# Nanobody candidates against an ArsR-type helix-turn-helix domain

The binder covers a compact patch of the target where helix, strand and loop residues meet. The strands supply an exposed tryptophan with charged neighbours, the helices supply greasy and acidic side chains, and a proline-containing loop forms one edge. The target is an HTH arsR-type domain-containing protein from the TACK group of archaea, and the sequence shown may be only one domain of it. Domains of this family are best known from DNA-binding transcription regulators.

Target sequence: MDEARRMLKVYRAIDNDHRLNILAVLSNEPGISFNDLAKRIGINRGLLAYHLGVLKRVRLVRCEYERRSKKFTRYWLTEEGMEIVRKFKLNENDEATSIKV

Starting nanobody (VHH) sequence: EVQLVESGGGLVQPGGSLRLSCAASGYTDGIYIMGWYRQAPGKGREFVAAIYQKGYEGYADSVKGRFTISRDNSKNTVYLQMNSLRAEDTAVYYCAASERRGYYFDYWGQGTQVTVSS

Predicted starting complex, target first:
């Protein structure tokens, strides 16, 4: 029961084109900064922060704050996040998601 | 418990090269992410490079094109090849690692000194 509820929360969290694209980018570039990720995804910082918050709450993404500047926060996938990328082939020729950038 | 042991630091002239190594031991779930940070005197610890178990790697802008991170999964060892070294690369270099179920870099080495000086 609890595992099914967790998986439903995870699936709701990834049901968004920007969040799928974020997962794909982070699978290829561990440690990308917040600003570089915003440029790569093509969205403003406020919207990126929102989507990263959603992914962090379900433990698909992790981060580390730079003490001197939050705009250089670094991001990685968790192992669970990497499994989502693998399961849904977010780094490959899945045209439905169009995640290759 | 996980232990990280760095080696390969030293004194080198500008334009020179060094290769750092970091071996992990004592893990139970395997090491998912390994990476390098550095801390210069009077500054905060800064990200240098990281690599997933599958070999995808990322770099700080300041070292792209000069440093190469790699790993040997059979030994859970990460390497940092540092080329074209500059004075601003002088720092203590720290190895960092996370186990498969970790959310942050939970394990850190004691550091190895790299000094770039004429």
């Amino acid at each position: 029961m609890d595992e099914a509820r967790r998986m439903l929360k995870v699936y709701r969290a990834i049901d968004n084109d920007h969040r799928l694209n974020i997962l794909a980018v982070l699978s290829n570039e561990p440690g990308i900064s917040f600003n570089d990720l915003a440029k790569r995804i093509g969205i403003n910082r406020g919207l990126l922060a929102y989507h990263l918050g959603v992914l962090k709450r379900v433990r698909l993404v992790r981060c580390e704050y730079e003490r001197r500047s939050k705009k250089f926060t670094r991001y990685w996938l968790t192992e669970e996040g990497m499994e989502i990328v693998r399961k849904f082939k977010l780094n490959e020729n899945d045209e439905a998601t169009s995640i290759k950038v | 418990e996980v232990q990280l042991v760095e080696s390969g630091g030293g004194l080198v002239q500008p334009g020179g090269s060094l290769r750092l190594s970091c071996a992990a031991s004592g893990y139970t779930d395997g090491i998912y992410i390994m990476g390098w940070y550095r801390q210069a005197p009077g500054k905060g610890r800064e990200f240098v490079a990281a690599i997933y178990q599958k070999g995808y790697e990322g770099y700080a802008d300041s070292v792209k094109g000069r440093f190469t991170i790699s790993r040997d999964n059979s030994k859970n060892t990460v390497y940092l090849q540092m080329n074209s070294l500059r004075a601003e690369d002088t720092a203590v270099y720290y190895c960092a690692a996370s186990e498969r179920r970790g959310y942050y870099f939970d394990y850190w080495g004691q550091g190895t000194q790299v000094t770039v000086s004429s």

Both chains are numbered sequentially as shown, not by an antibody scheme. The structures are computed, and every effect on binding comes from a prediction model's scoring of the interface; nothing here was measured.

In the starting model, the binder's Tyr52 (CDR2) packed on the target's Leu26, Ser27, Pro30 and Met82, and its side chain hydrogen-bonded to the backbone of Leu26 and Leu77. Tyr32 (CDR1) sat over Thr78 and Glu79. From CDR3, Arg100 formed a salt bridge with Glu79, and Phe105 lay on Trp76. The binder's Asp61 sat close to the target's Asp36, an unhelpful pairing of like charges.

## p.Tyr52Phe

This mutation in CDR2 came out far behind the starting design in the prediction, so the start remained the running best. Tyr52 had combined broad packing with hydrogen bonds from its side chain to the target's backbone. Phenylalanine keeps the ring but lacks the hydroxyl, so the lost hydrogen bonds probably mattered. The model gave no reliable placement for the variant, so its new contacts cannot be read.

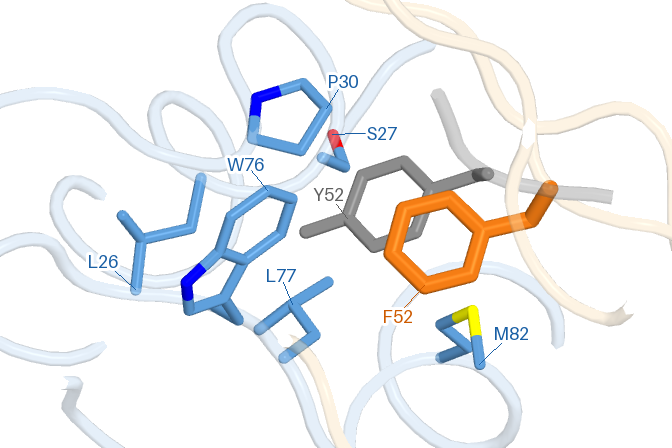
p.Tyr52Phe, with the old side chain in gray, the new one in orange and the target's Leu26, Ser27, Pro30, Trp76, Leu77 and Met82 in blue. Throughout, dashed lines are the polar contacts of just the one model drawn; some don't hold up in repeat predictions, and the text doesn't count them.

## p.Tyr52Ser

Serine at the same position also fell far behind in the prediction, and the start was kept. Serine has a hydroxyl but no ring, so it could not replace the packing on Leu26, Pro30 and Met82. That loss is the likely reason, though again no dependable pose emerged to confirm it.

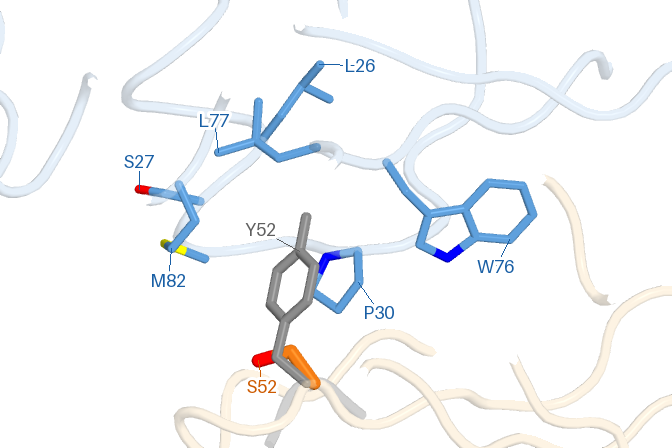
p.Tyr52Ser, laid onto the earlier design's pose, near the target's Leu26, Ser27, Pro30, Trp76, Leu77 and Met82.

## p.Phe105Trp

This CDR3 candidate came out behind in the prediction, and the running best did not change. Phe105 had packed on the target's Trp76. Tryptophan is also aromatic but larger, and the extra bulk may not have suited this version of the loop. With the variant's placement uncertain, that remains a tentative reading.

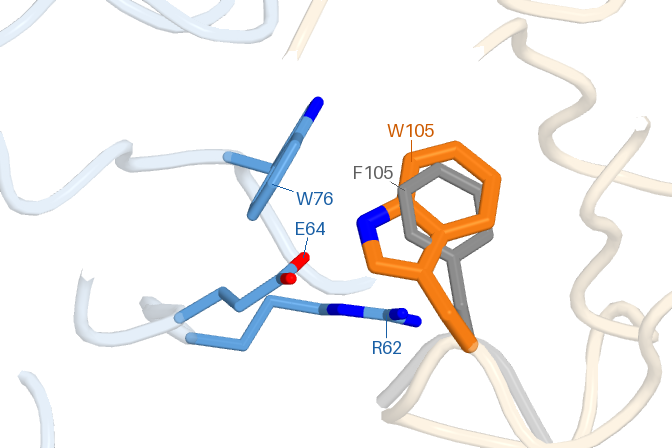
p.Phe105Trp, laid onto the earlier design's pose, with the target's Arg62, Glu64 and Trp76.

## p.Tyr56Arg, p.Glu57Leu and p.Gly58Arg

Together, these three neighbouring CDR2 mutations landed far behind in the prediction, and the start was retained. Tyr56 had packed on the target's Asn28, while Glu57 and Gly58 only grazed the loop around Pro30. Added bulk along this edge is a plausible problem, but the candidate cannot show which mutation did the damage, and it had no trustworthy pose.

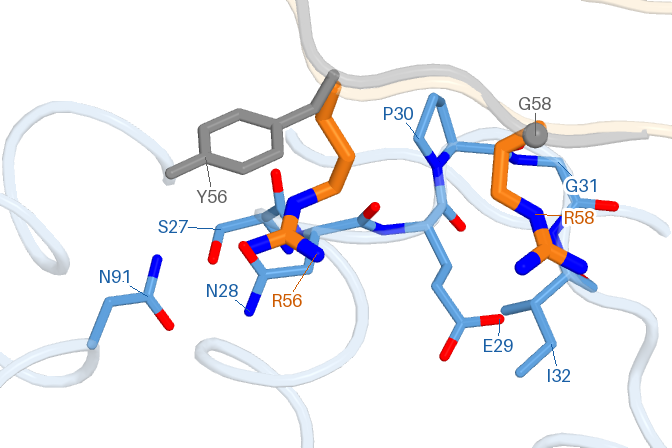
p.Tyr56Arg and p.Gly58Arg, laid onto the earlier design's pose, near the target's Ser27, Asn28, Glu29, Pro30 and Gly31.

## p.Tyr52Leu

Leucine in place of Tyr52 was again far behind in the prediction, leaving the start as the running best. Leucine is greasy but has neither the aromatic ring nor the hydroxyl. Taken with the phenylalanine and serine candidates, this suggests that the site needs both features of tyrosine at once. No new contacts could be assigned with confidence.

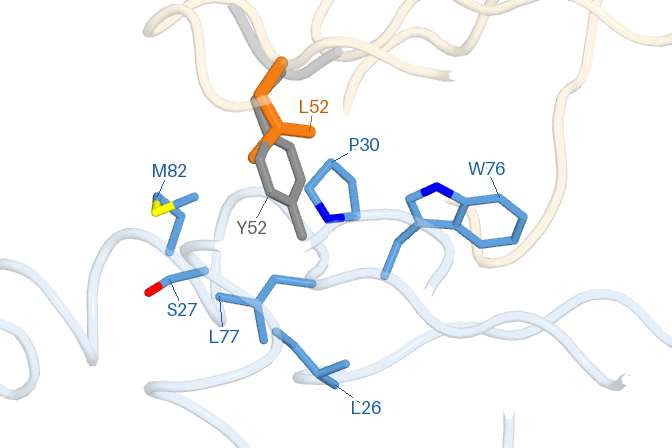
p.Tyr52Leu, laid onto the earlier design's pose, with the target's Leu26, Ser27, Pro30, Trp76, Leu77 and Met82.

## p.Ile51Gln, p.Tyr103Trp and p.Phe105Gly

This combination of one CDR2 and two CDR3 mutations came out far behind in the prediction, and the start stayed in place. Ile51 had no steady contact with the target. Tyr103 had packed on Arg59 and Thr78, with its backbone hydrogen-bonded to Arg62, and Phe105 had packed on Trp76. Glycine has no side chain to cover Trp76, which may have contributed, but the three effects cannot be separated and the pose was unreliable.

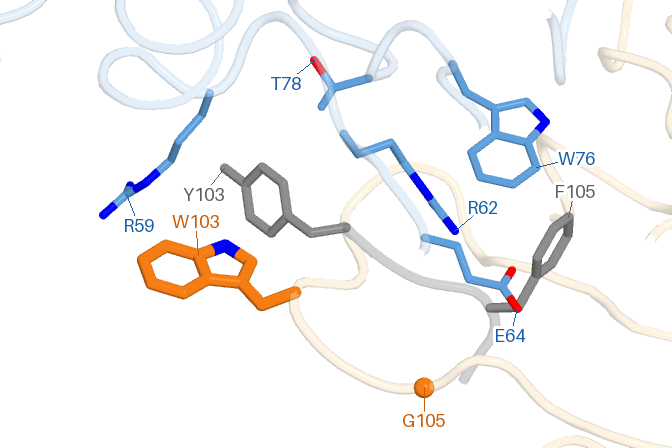
p.Tyr103Trp and p.Phe105Gly, laid onto the earlier design's pose, near the target's Arg59, Arg62, Glu64, Trp76 and Thr78.

## p.Tyr56Ala

This single CDR2 mutation came out ahead in the prediction and became the running best. Tyr56 had packed on the target's Asn28, and the much smaller alanine still did. The large ring was evidently not needed for that contact, and its bulk may have been a burden, although the contacts alone do not explain the gain.

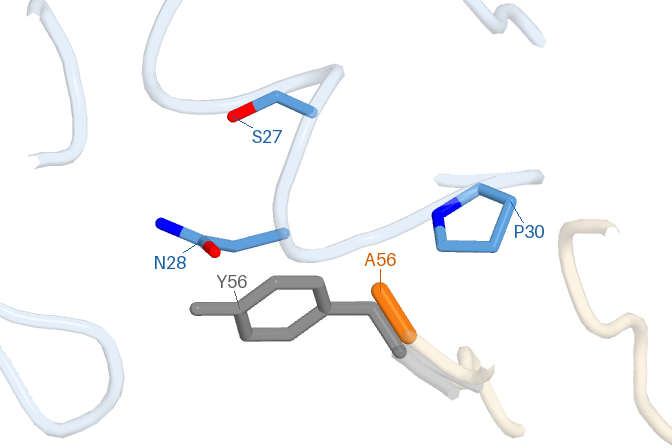
p.Tyr56Ala beside the target's Ser27, Asn28 and Pro30.

## p.Tyr103Ser

On the Ala56 background, this CDR3 mutation finished level with the running best in the prediction and was not carried forward. Tyr103 had packed on the target's Arg59 and Arg62, whereas Ser103 made only slight contact with Arg62. The tyrosine's packing therefore seems to have contributed little to the predicted binding.

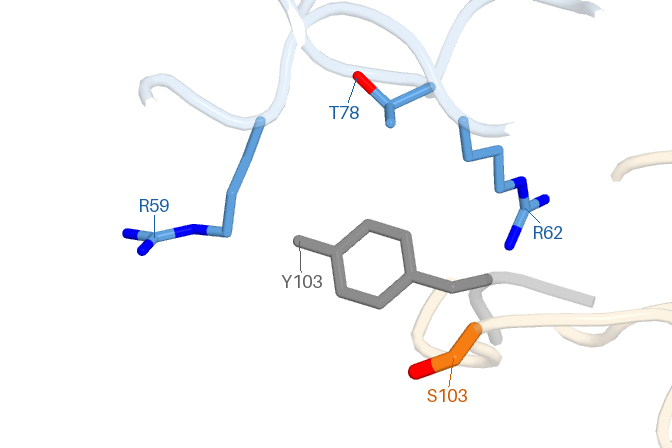
p.Tyr103Ser near the target's Arg59, Arg62 and Thr78.

## p.Tyr32Arg

Arginine at this CDR1 position came out far behind in the prediction, and the Ala56 design was kept. Tyr32 had packed on the target's Arg62, Thr78 and Glu79, and its side chain had hydrogen-bonded to the backbone of Leu77 and Thr78. A positive charge beside Arg62 is a likely liability, even with Glu79 nearby. The variant had no clear pose in which to check this.

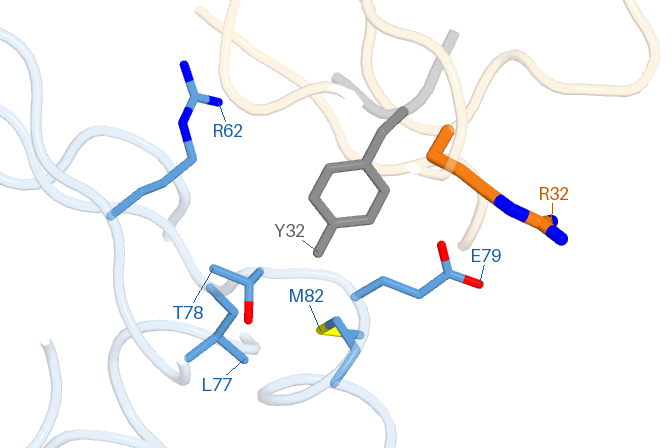
p.Tyr32Arg with the target's Arg62, Leu77, Thr78, Glu79 and Met82.

## p.Asp106Asn

This CDR3 mutation was level with the running best in the prediction, so nothing changed. Neither the aspartate nor the asparagine held a steady contact with the target. Removing a charge that is not engaged would be expected to matter little.

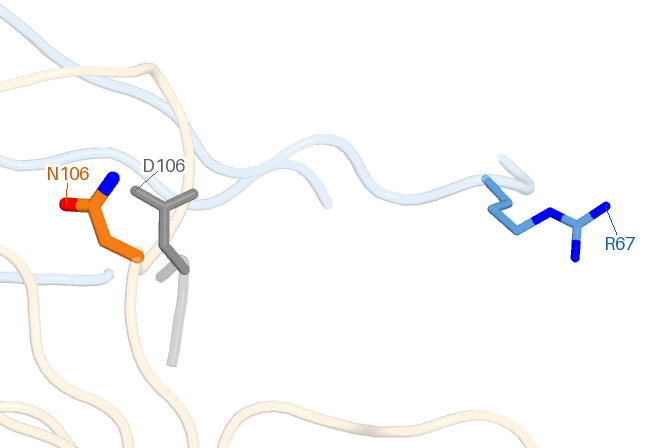
p.Asp106Asn, with the target's Arg67 as the nearby residue.

## p.Gly58Phe

Phenylalanine at this CDR2 position left the candidate far behind in the prediction, and the Ala56 design remained the running best. Gly58 had only brushed the target's Pro30. Glycine is the smallest residue, so a large ring here probably crowded the proline loop. The model offered no firm placement for it.

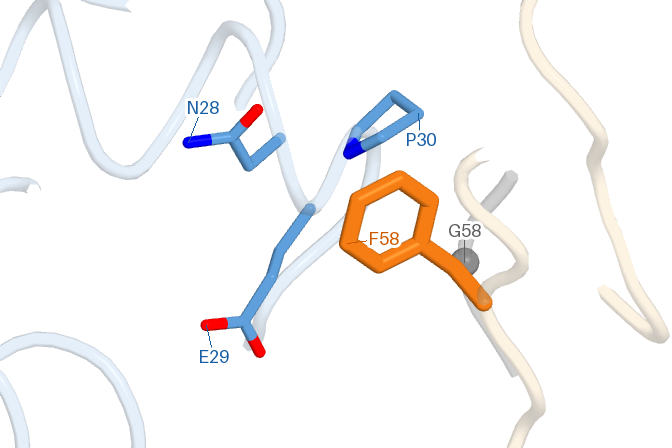
p.Gly58Phe beside the target's Asn28, Glu29 and Pro30.

## p.Tyr104Leu

This CDR3 mutation came out ahead in the prediction and was carried forward together with Ala56. Tyr104 had packed on the target's Cys63 and Glu64. Leu104 kept both contacts and added Arg62 and Trp76. Elsewhere, the binder's Tyr37 gained a hydrogen bond to Glu64 and Phe47 gained packing on Trp76, while Tyr52 lost its contact with Trp76. A compact, greasy side chain plausibly suits the tryptophan surface.

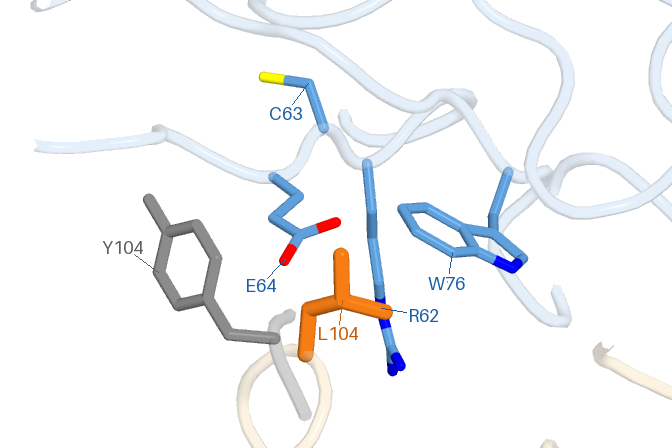
p.Tyr104Leu with the target's Arg62, Cys63, Glu64 and Trp76.

## p.Tyr32Phe, p.Glu57Ala and p.Leu104Ser

These mutations, one in each CDR, together came out level in the prediction, and the Leu104 design was kept. Phe32 lost the side-chain hydrogen bonds to the backbone of Leu77 and Thr78 but packed on Thr78, Glu79 and Met82. Ala57 touched the Pro30 loop as lightly as Glu57 had. Ser104 gave up most of leucine's packing. Gains and losses may have offset one another, but the combination cannot show how.

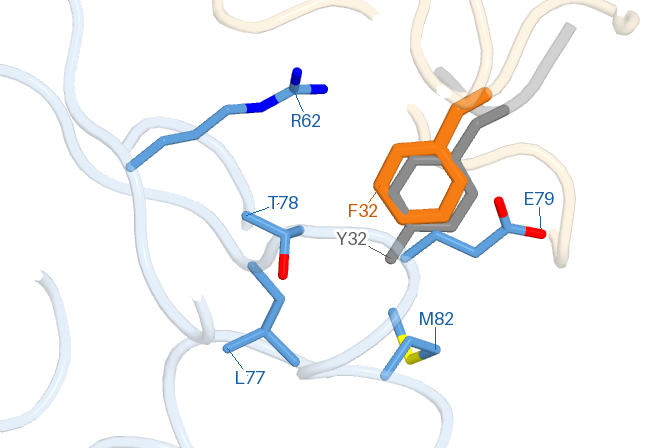
p.Tyr32Phe near the target's Arg62, Leu77, Thr78, Glu79 and Met82.

## p.Glu57Arg, p.Tyr59Asn and p.Arg100Tyr

This set, two mutations in CDR2 and one in CDR3, came out behind in the prediction, so the running best stood. Arg57 kept the same light contacts as Glu57, and position 59 had no steady contact before or after. Tyr100 still packed on the target's Glu79 but could not form arginine's salt bridge with it. That lost charge pairing is the clearest candidate cause, though it was not tested alone.

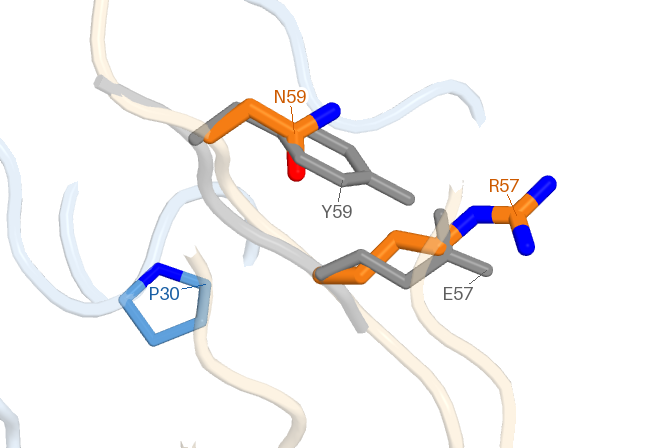
p.Glu57Arg and p.Tyr59Asn, with the target's Pro30.

## p.Tyr103Asp

Aspartate at this CDR3 position was level with the running best in the prediction and was not adopted. Tyr103 had made slight contact with the target's Arg62, and Asp103 formed a salt bridge with it. Opposite charges suit each other, yet the new pairing brought no predicted gain. Leu104 lost its packing on Cys63, which may have offset it.

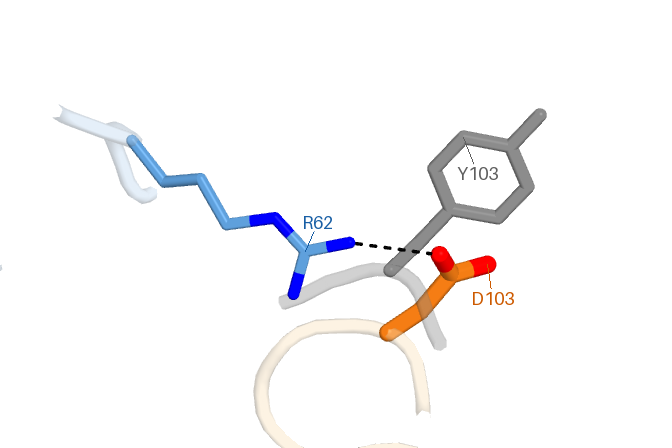
p.Tyr103Asp beside the target's Arg62.

## p.Glu99Asp

This CDR3 mutation, which only shortens an acidic side chain, came out behind in the prediction, and the Leu104 design was retained. Neither residue had a steady contact with the target. Leu104 lost its packing on Cys63, but the same loss accompanied the level p.Tyr103Asp candidate. The contacts therefore do not explain this result.

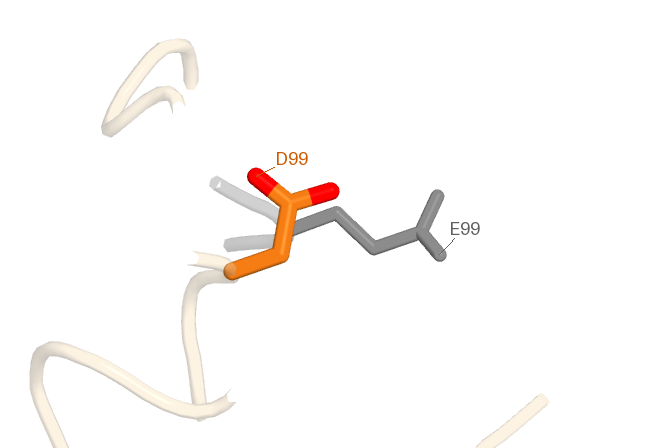
p.Glu99Asp, with no target residue close enough to be drawn.

## p.Glu57Ala, p.Ser98Ile and p.Phe105Trp

Combined, this CDR2 mutation and two CDR3 mutations came out ahead in the prediction, and all three were carried forward. Ala57 kept the light contacts of Glu57, Ile98 newly grazed the target's Arg62, and Trp105 packed on Trp76 as Phe105 had. The backbones of Arg101 and Tyr103 gained hydrogen bonds to Glu79 and Arg62, while Leu104 lost packing on Cys63, Glu64 and Trp76. Tryptophan had been behind when introduced alone into the starting design, so background may matter; the gain cannot be assigned to one mutation.

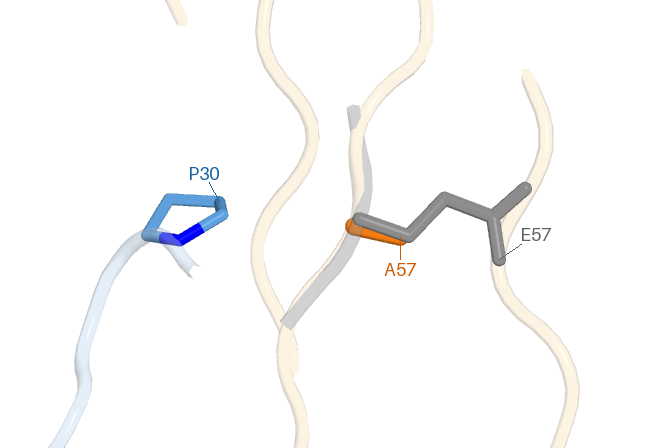
p.Glu57Ala beside the target's Pro30.

## p.Trp105Gln

Glutamine at this CDR3 position came out behind in the prediction, leaving the Trp105 design as the running best. Trp105 had packed on the target's Trp76, but Gln105 held no steady contact. Asp106 gained a salt bridge with Arg62, and Lys54 lost its packing on Met82. A polar, non-aromatic side chain is probably a poor partner for Trp76.

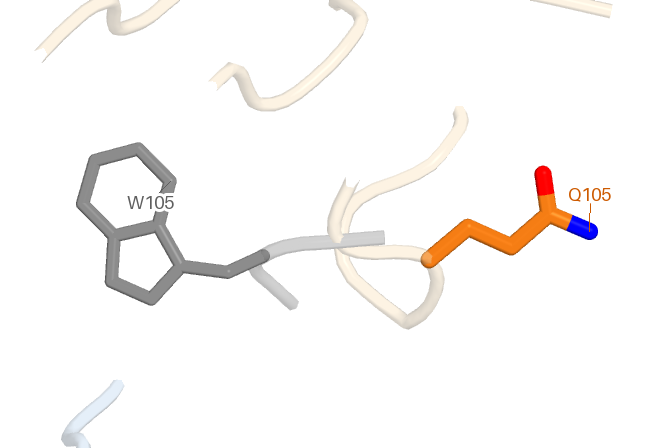
p.Trp105Gln, with the old binder laid onto the new pose and no target residue close enough to be drawn.

## p.Tyr32Met, p.Gln53Asp and p.Tyr103Asp

This group, with one mutation in each CDR, came out ahead in the prediction and became the running best. Met32 gave up Tyr32's side-chain hydrogen bonds to the backbone of Leu77 and Thr78, but packed on Thr78, Glu79 and Met82. Position 53 had no steady contact before or after, and Asp103 only lightly touched Arg62. The backbone of Arg100 gained a hydrogen bond to Arg62, and Leu104 regained packing on Glu64 and Trp76, while Arg101 lost its backbone bond to Glu79. Flexible, greasy methionine may suit Met82, but the credit cannot be divided.

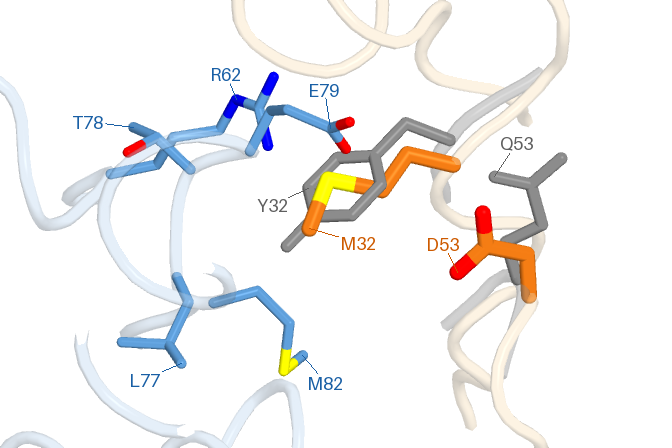
p.Tyr32Met and p.Gln53Asp, with the target's Arg62, Leu77, Thr78, Glu79 and Met82.

## The overall best design

The overall best is this Met32, Asp53 and Asp103 design, which also carries Ala56, Ala57, Ile98, Leu104 and Trp105. It came out far ahead of the start in the prediction, with a confidently modelled interface.

Final binder sequence: EVQLVESGGGLVQPGGSLRLSCAASGYTDGIMIMGWYRQAPGKGREFVAAIYDKGAAGYADSVKGRFTISRDNSKNTVYLQMNSLRAEDTAVYYCAAIERRGDLWDYWGQGTQVTVSS

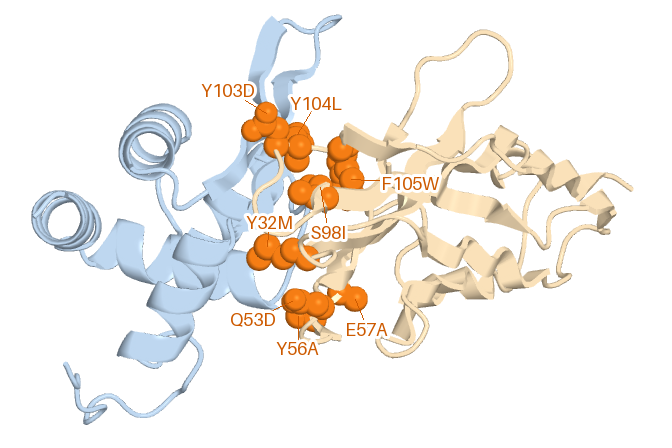
The whole final complex, with the target in pale blue, the binder in pale orange and the side chains that differ from the start as orange spheres.

## What this target wants from a binder

The predictions most clearly favor tyrosine at position 52. Its ring packs among Leu26, Ser27, Pro30 and Met82 while its hydroxyl reaches the target's backbone, and phenylalanine, serine and leucine each fell far behind.

Over Trp76, they favor an aromatic residue at 105. Glutamine was behind when tested alone, but the choice between phenylalanine and tryptophan seems to depend on the rest of the design. Leucine at 104 beat tyrosine directly, although serine there was level within a combination. Keeping arginine at 100, opposite Glu79, is sensible but was never isolated.

At 32, an uncharged side chain is favored. Methionine is in the best design and phenylalanine was in a level combination, whereas arginine, close to Arg62, was far behind.

Beside Asn28 and Pro30, small residues are favored: alanine at 56, and glycine at 58, where phenylalanine failed badly in the prediction. Alanine at 57 appeared only in combinations, one level and one ahead.

Position 103 looks tolerant, since serine and aspartate were each level alone. Asparagine at 106 was level too. Glu99 is best left alone, for reasons the contacts do not reveal. Isoleucine at 98 and aspartate at 53 lack individual tests. Asp61 still faces the target's Asp36 with like charge, and no candidate changed it.

The predictions therefore advise against bulk beside the proline loop, positive charge at 32, and loss of aromatic cover over Trp76.